The binding site on this immunity 8 family protein from Paraburkholderia posed a problem of mixed chemistry. Much of it lay in loops, with charged and polar groups set among exposed aromatic rings. A binder had to cover the nonpolar surfaces while leaving the charges either paired or in water.

Target sequence: MRAELKSVDSPDVDFETYWPEDEAFFSFPIALRIGPEGSNTSDIFQMTVCTPGWLSKQNAGKTAVLGENLLIVFSYNWPTIHSYLENRINRMMAEDWPALALKLSRFARWEFENYKIYVKSTPNGQPYVNGHLNIAP

Starting minibinder, 90 residues: SKKYEKKRKKLKKKIKKGKDKLPDEDIDFFMDAEEILDEVREEKLEAYIKGKDLEEIFEKYKKETGMSVDEISKWYKKYLRIVKKILREL

A model of the two together, with the target as the first chain:
């Protein structure tokens, strides 16, 4: 089974009109809809797109930050950034979707990674599909 | 449902106090969409636990709404536009 990037959206920017005042200093969240190649189904994965300059200023005075769920870019060109994401995502493969979604979760935050659900304990913990799910409602 | 109706009334009250007003129809659309998307999310999670195909969930909601794939895509894009407007008010 191969991954396919279905769409990229942002709650903060409209990619048709957005241009940063400084191409070396910006940040915005993105939502990636990723699903099996040839399927209409998709799950949501989240990343923050940012520049090194923005990252440095936001973390001024800190020793370090873990670079989780970041896409670090060195200038702004949305078609180029989108093509990069598409190429990296569309070459990913696994046996089934849950296995593929877990691989993708190393790249971007999967919507079910910290989902708040109630699950029973198992001898080895939670199933790998639900191993990061929280206690539900 | 009562859960979403309470949230809907609270959201309309908060936005009425804001600088930029959203029309009630956009708030109603947002809350209706939130309810549907919450149901879809819960069904996806159940499917992951039971090892069911997610395509069945998609086909269920396509049948229940009577919408084509293109209409679902346009509906979701409208939802995202309204989310941006609501977040600006909060």
């Amino acid at each position: 089974m191969r991954a396919e990037l279905k769409s990229v959206d942002s709650p903060d920017v409209d990619f048709e009109t957005y241009w940063p005042e400084d191409e070396a200093f910006f940040s915005f969240p993105i939502a990636l809809r990723i699903g099996p190649e040839g399927s209409n189904t998709s799950d949501i994965f989240q990343m923050t797109v940012c520049t090194p300059g923005w990252l440095s200023k936001q973390n001024a005075g800190k020793t370090a930050v873990l670079g989780e769920n970041l896409l670090i870019v060195f200038s702004y060109n949305w078609p180029t950034i989108h093509s990069y994401l598409e190429n990296r995502i569309n070459r990913m493969m696994a046996e089934d979707w849950p296995a593929l979604a877990l691989k993708l979760s190393r790249f971007a935050r999967w919507e079910f990674e910290n989902y708040k659900i109630y699950v029973k304990s198992t001898p080895n913990g939670q199933p790998y599909v639900n191993g990061h799910l929280n206690i539900a409602p | 449902s009562k859960k979403y109706e309470k949230k809907r009334k609270k959201l309309k009250k908060k936005i009425k106090k804001g600088k930029d007003k959203l029309p009630d129809e956009d708030i109603d659309f947002f809350m209706d969409a939130e309810e549907i998307l919450d149901e879809v999310r819960e069904e996806k999670l159940e499917a992951y636990i039971k090892g069911k195909d997610l395509e069945e969930i998609f086909e269920k909601y396509k049948k229940e709404t009577g919408m084509s794939v293109d209409e679902i895509s346009k509906w979701y894009k409208k939802y995202l536009r309204i989310v941006k407007k609501i977040l600006r008010e909060l």

All structures and effects described here were computed, and none was confirmed by experiment. At the start, binder helix 2 lay against target Asp43, Trp97, Glu111, Phe112 and Tyr115. Helix 3 met the target loop from Ser39 to Thr41, and helix 4 ran past target Arg33 toward Asp9 and Pro11. Each mutant was made from the running best and compared with it.

## Mutant 1: Tyr76

The first mutant carried glutamate in place of Tyr76, a helix 4 residue that rested against target Arg33. It scored below the starting design and was dropped. The binder could no longer be placed reliably on the target. Although glutamate can pair with arginine, the broad face of the ring may have suited this spot better.

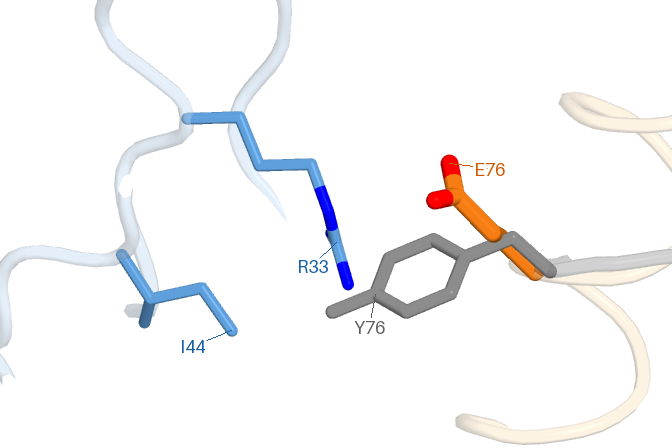
Glutamate (orange) in place of binder Tyr76 (gray), with target Arg33 and Ile44 in blue. Throughout, dashed lines are the polar contacts of just the one model drawn; only those that persist from model to model count as bonds in the text.

## Mutant 2: Glu55

Isoleucine went in place of Glu55, which hydrogen-bonded from helix 3 to target Ser39. The predicted effect was negative, so the starting design stood. No dependable binding geometry emerged. Losing a charged, hydrogen-bonding group beside a polar loop was a plausible cause.

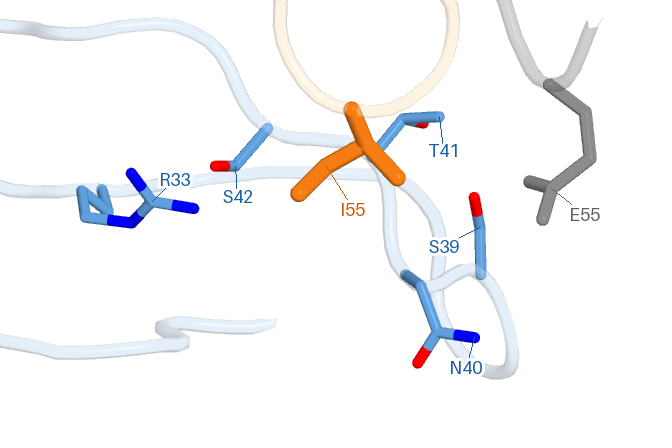
Isoleucine in place of binder Glu55, overlaid on the earlier pose near target Ser39, Asn40 and Thr41.

## Mutant 3: Leu54

Proline was put in place of Leu54, which touched target Thr41 from the beginning of helix 3. This mutant scored far above the starting design and became the running best.

Pro54 still touched Thr41, but the binder shifted. Its Phe58 reached target Ser42, and its Asp70 formed a salt bridge with target Arg33 and a hydrogen bond with Ser42. Binder Tyr48 left target Pro98 and Trp110, and binder Glu55 lost its bond to Ser39. Proline is often well tolerated in a helix's first turn, and its rigidity may have favored this new seating.

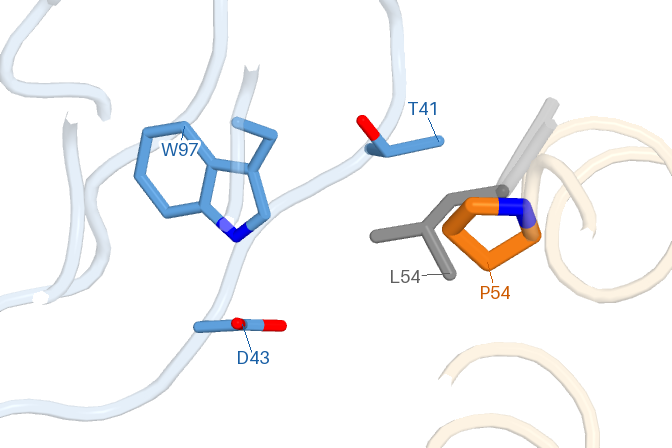
Proline in place of binder Leu54, with target Thr41, Asp43 and Trp97.

## Mutant 4: Lys77

On helix 4, tyrosine stood in place of Lys77, which had lain against target Asp9. The mutation was predicted to stabilize the complex, and it joined Pro54 in the running best. Tyr77 covered target Asp9, Ser10, Pro11 and Ala31, while binder Ser73 lost a hydrogen bond to target Arg33. The ring's wider coverage, including nonpolar proline and alanine, probably outweighed that loss.

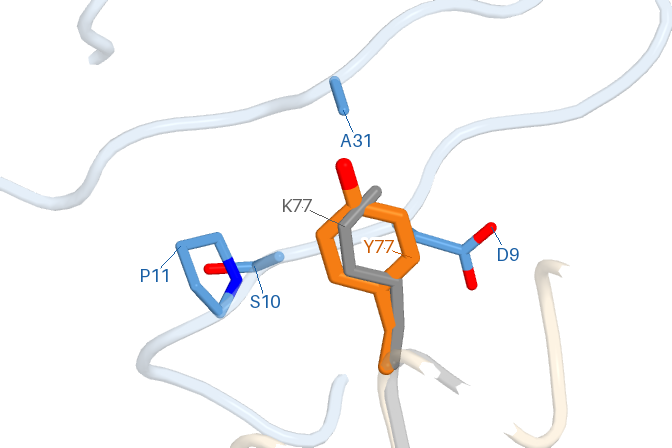
Tyrosine in place of binder Lys77, with target Asp9, Ser10, Pro11 and Ala31.

## Mutant 5: Glu55

Leucine was tried in place of Glu55, which now only grazed target Asn40 and Thr41. The predicted effect was strongly negative.

Leu55 contacted target Pro36, Thr41 and Trp97, and binder Tyr48 regained target Pro98 and Trp110. However, Tyr48 stopped packing against target Asp43, binder Pro54 left Thr41, and binder Lys44 lost its salt bridge to target Glu111. The new nonpolar contacts apparently could not make up for these losses and the missing charge.

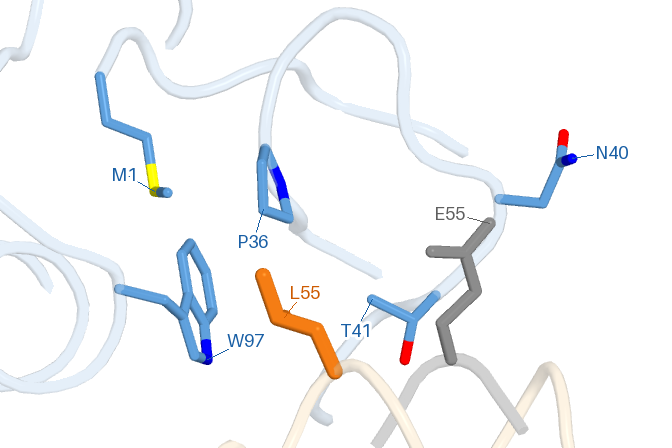
Leucine in place of binder Glu55, with target Pro36, Asn40, Thr41 and Trp97.

## Mutant 6: Asp20

This mutant had glutamate in place of Asp20, a binder loop residue with no lasting target contact. It scored about level with the running best and was not kept. The longer side chain held the same charge and likewise found no partner on the target.

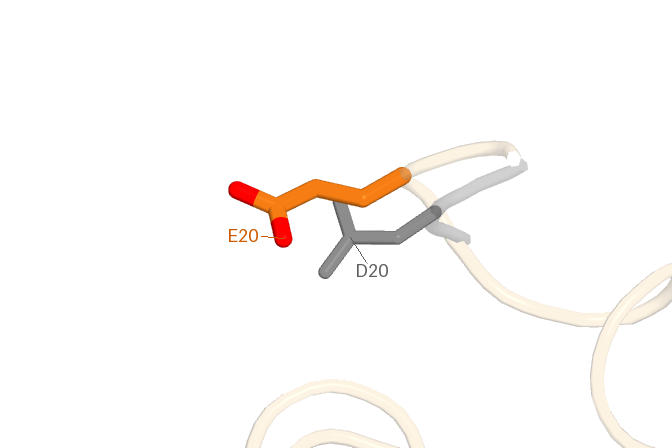
Glutamate in place of binder Asp20, with no target residue near enough to draw.

## Mutant 7: Lys14

Glutamate in place of Lys14 reversed a charge on helix 1, away from the interface. The predicted effect was negligible, and lysine stayed. Glu14 made no steady target contact either, which probably explained the indifference.

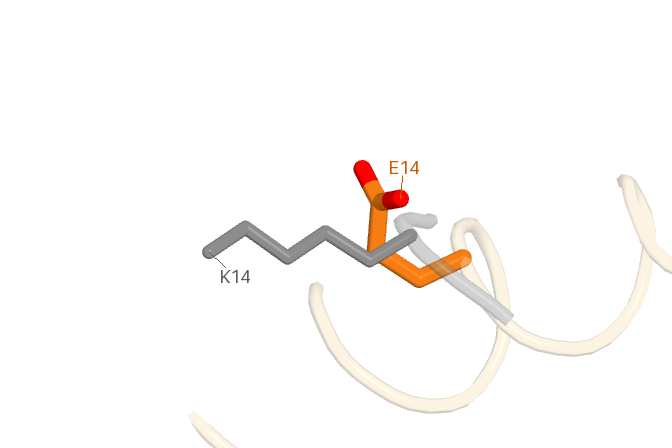
Glutamate in place of binder Lys14, with no target residue in range.

## Mutant 8: Trp75

Glutamate went in place of Trp75, which belonged to helix 4 but did not consistently touch the target. Predicted stability of the complex was essentially unchanged, and the mutation was set aside. Glu75 also stayed out of the interface, suggesting that even a drastic change on a binding helix could matter little at a non-contacting position.

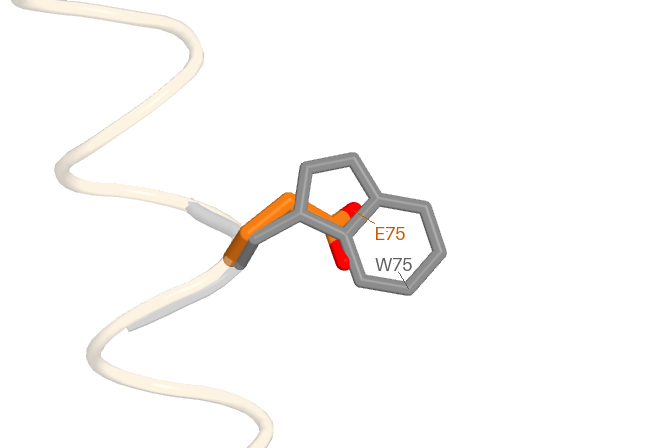
Glutamate in place of binder Trp75, with no target residue close enough to show.

## Mutant 9: Glu55

Glutamine in place of Glu55 kept the shape of the side chain that brushed target Asn40 and Thr41 but removed its charge. The mutant scored far below the running best, even though Gln55 hydrogen-bonded to target Ser39. Isoleucine, leucine and glutamine all lacked the carboxylate, so the negative charge itself may have mattered, although no salt bridge accounted for this.

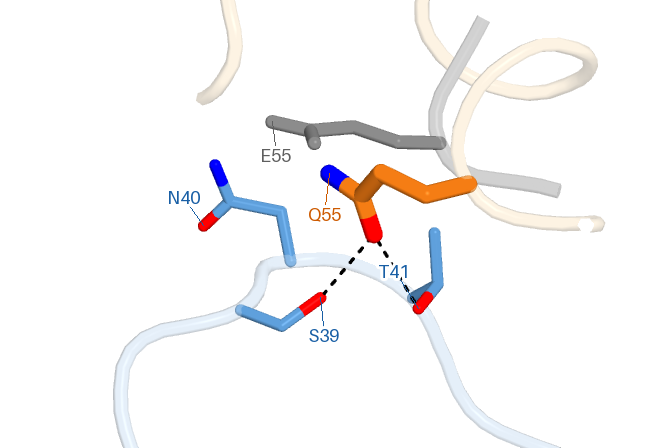
Glutamine in place of binder Glu55, with target Ser39, Asn40 and Thr41.

## Mutant 10: Val69

Glutamate was placed on helix 4 in place of Val69, which made only glancing contact with target Arg33. This was predicted to destabilize the complex greatly.

Glu69 hydrogen-bonded to target Asn40, and the binder moved. Its Tyr48 picked up target Pro98 and Trp110, and its Tyr76 bonded to Arg33. Binder Lys44 lost its salt bridge to target Glu111, while Pro54 and Phe58 came away from target Thr41 and Ser42, respectively. The likely cost was a partial undoing of the seating that had arrived with Pro54.

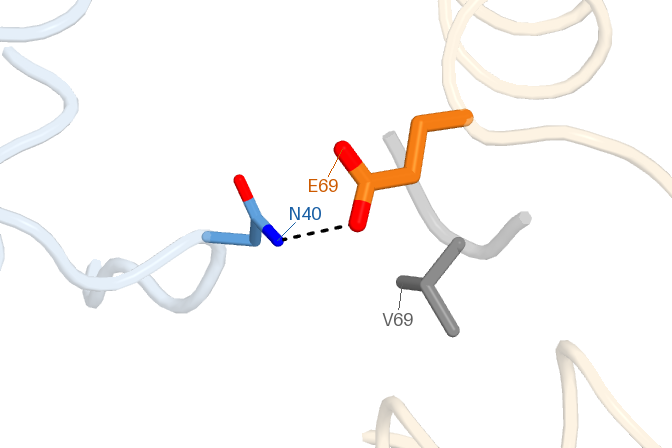
Glutamate in place of binder Val69 near target Asn40, with the old binder overlaid on the new pose.

## Mutant 11: Leu80

Phenylalanine in place of Leu80 enlarged a helix 4 side chain that leaned on target Pro11. The two designs scored about alike, and leucine was retained. Phe80 touched the same proline and reached nothing new.

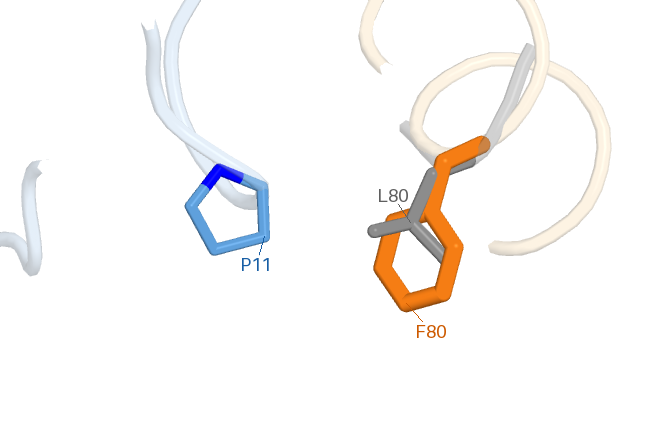
Phenylalanine in place of binder Leu80, beside target Pro11.

## Mutant 12: Lys74

Arginine was tried in place of Lys74, a helix 4 residue just within reach of target Asp9. With a neutral predicted effect, the mutation was not carried forward. Arg74 remained at the margin of Asp9 and formed no salt bridge.

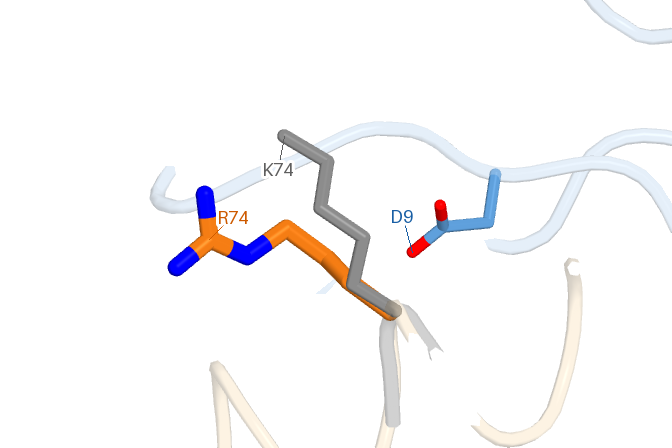
Arginine in place of binder Lys74, beside target Asp9.

## Mutant 13: Ile49

Helix 2 received leucine in place of Ile49, which skimmed target Lys116 and Tyr118. The mutant scored on a par with the running best and did not replace it. Leu49 lightly touched target Lys116 and Ile117, apparently trading one marginal contact for another.

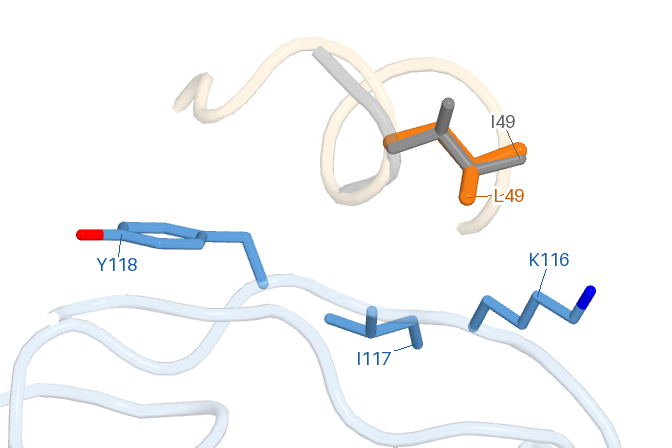
Leucine in place of binder Ile49, with target Lys116, Ile117 and Tyr118.

## Mutant 14: Glu64

Lysine in place of Glu64 reversed a helix 3 charge that had no regular contact with the target. The predicted effect was large and negative, and the binding geometry became uncertain. Interface contacts did not explain this. Added positive charge might have disturbed an already lysine-rich binder.

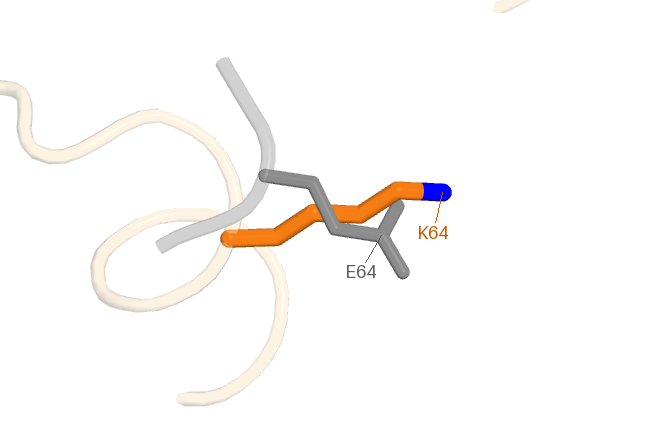
Lysine in place of binder Glu64, overlaid on the earlier pose, with no target residue near enough to draw.

## Mutant 15: Leu45

Tyrosine went in place of Leu45, which sat on helix 2 against target Phe112 and Tyr115. The result scored far below the running best.

Tyr45 kept both partners, added target Lys116 and Ile117, and hydrogen-bonded to the Lys116 backbone. The binder shifted, bringing its Glu55, Val69 and Tyr76 onto target Ser39, Asn40 and Arg33, respectively. It gave up the contacts of Pro54 with target Thr41 and Phe58 with target Ser42, along with the salt bridge from Asp70 to Arg33. The bulkier ring seemed to gain locally at the expense of helices 3 and 4.

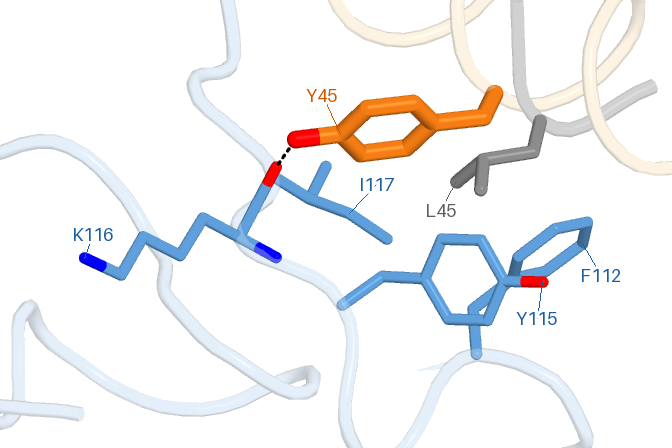
Tyrosine in place of binder Leu45, with target Phe112, Tyr115, Lys116 and Ile117.

## Mutant 16: Ser73

Tryptophan in place of Ser73 added bulk where helix 4 met target Arg33. It was predicted neither to stabilize nor to destabilize the complex appreciably, so serine stayed. Trp73 lay against target Arg33 and Ile44, and binder Lys84 gained contact with target Pro11. There appeared to be room for a ring but little reward for it.

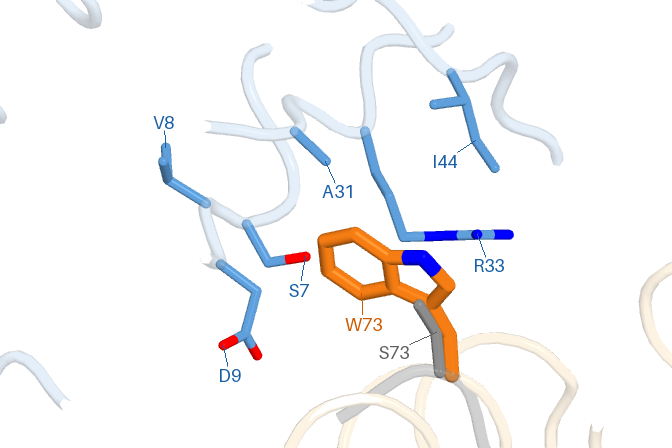
Tryptophan in place of binder Ser73, with target Asp9, Ala31, Arg33 and Ile44.

## Mutant 17: Leu80

Valine in place of Leu80 shortened the side chain resting on target Pro11. The score hardly moved, and the running best stood. Val80 still reached Pro11, as leucine and phenylalanine had, so this contact seemed to accept nonpolar groups of quite different sizes.

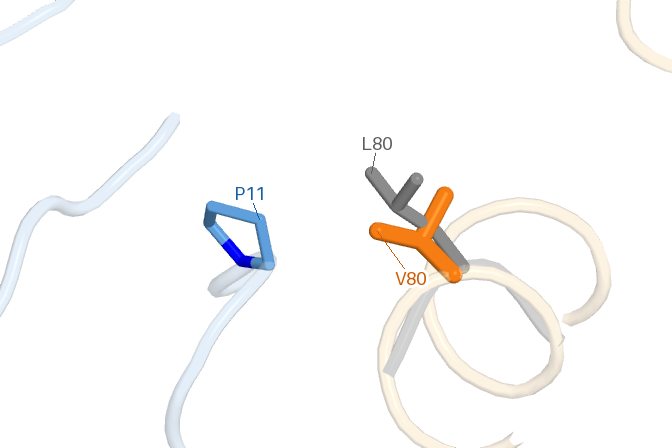
Valine in place of binder Leu80, beside target Pro11.

## Mutant 18: Asp70

Tyrosine was put in place of Asp70, the helix 4 salt-bridge partner of target Arg33. The predicted effect was roughly nil, and aspartate was kept.

Tyr70 spread over target Lys6, Arg33, Asn40 and Ser42, hydrogen-bonding to Ser42 and the Asn40 backbone. Binder Ser73 regained its bond to Arg33, while binder Phe58 left Asn40. The new packing and hydrogen bonds probably just compensated for what was lost.

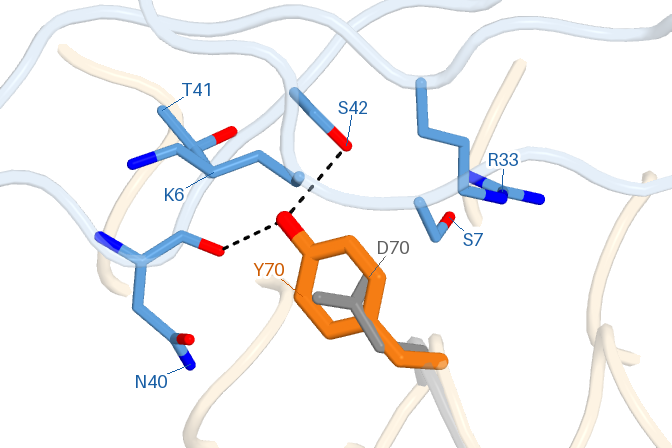
Tyrosine in place of binder Asp70, with target Lys6, Arg33, Asn40 and Ser42.

## Mutant 19: Ser73

Lysine went in place of Ser73, which rested against target Arg33. The mutation was predicted to destabilize the complex severely, and no trustworthy placement of the binder emerged. Since tryptophan had been tolerated here, repulsion from Arg33 was a likelier cause than size.

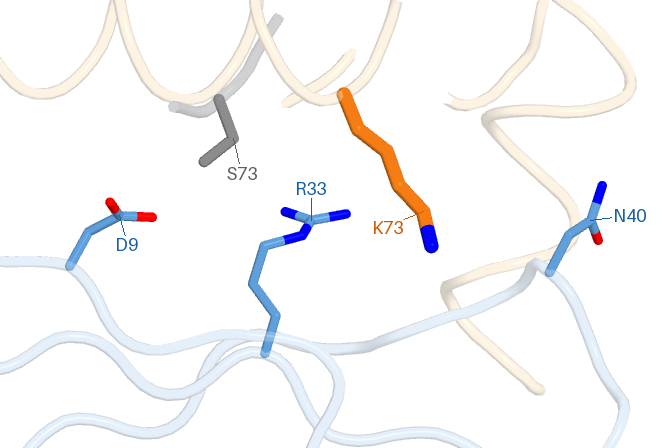
Lysine in place of binder Ser73, overlaid on the earlier pose near target Asp9, Arg33 and Asn40.

## What the predictions favored

The best design overall was mutant 4, with proline in place of Leu54 and tyrosine in place of Lys77. It scored far above the start, and its interface was modelled with confidence.

Final sequence: SKKYEKKRKKLKKKIKKGKDKLPDEDIDFFMDAEEILDEVREEKLEAYIKGKDPEEIFEKYKKETGMSVDEISKWYYKYLRIVKKILREL

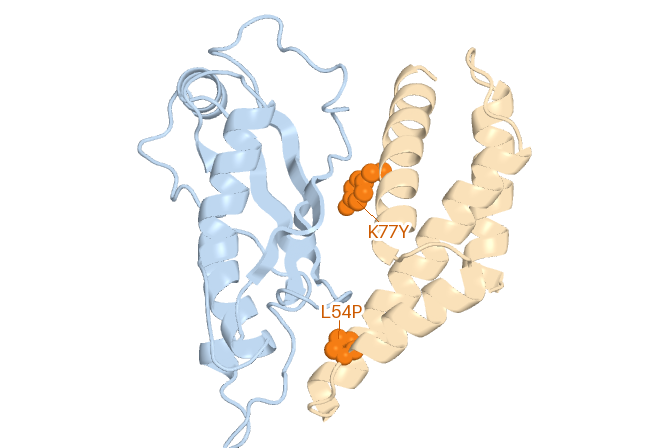
The final complex, with the target pale blue, the binder pale orange, and binder Pro54 and Tyr77 as orange spheres.

On binder helix 2, the favored arrangement combined nonpolar packing with paired charges. Leu45 met target Phe112 and Tyr115, and Arg41 lay on target Glu111 and Phe112. Lys44 bridged to target Asp43 and Glu111, while Tyr48 hydrogen-bonded to target Asp43 and Trp97. Of these binder positions, only 45 was varied.

On helix 3, the predictions favored proline at 54 against target Thr41, with the unvaried Phe58 covering target Asn40 through Ser42. They also favored keeping glutamate at 55 and 64, despite little or no direct contact.

On helix 4, they favored tyrosine at 77 over the target patch around Pro11 and Ala31. Near target Arg33, they accepted aspartate or tyrosine at 70 and serine or tryptophan at 73. Position 80 took every nonpolar residue tried. Binder Arg81 and Lys84, also unvaried, met the target's acidic loop around Asp12.

The predictions disfavored lysine at binder position 73, glutamate at 69 or 76, and tyrosine at 45. Extra contacts at one position did not pay when they came with helix 3 losing its hold on target Thr41.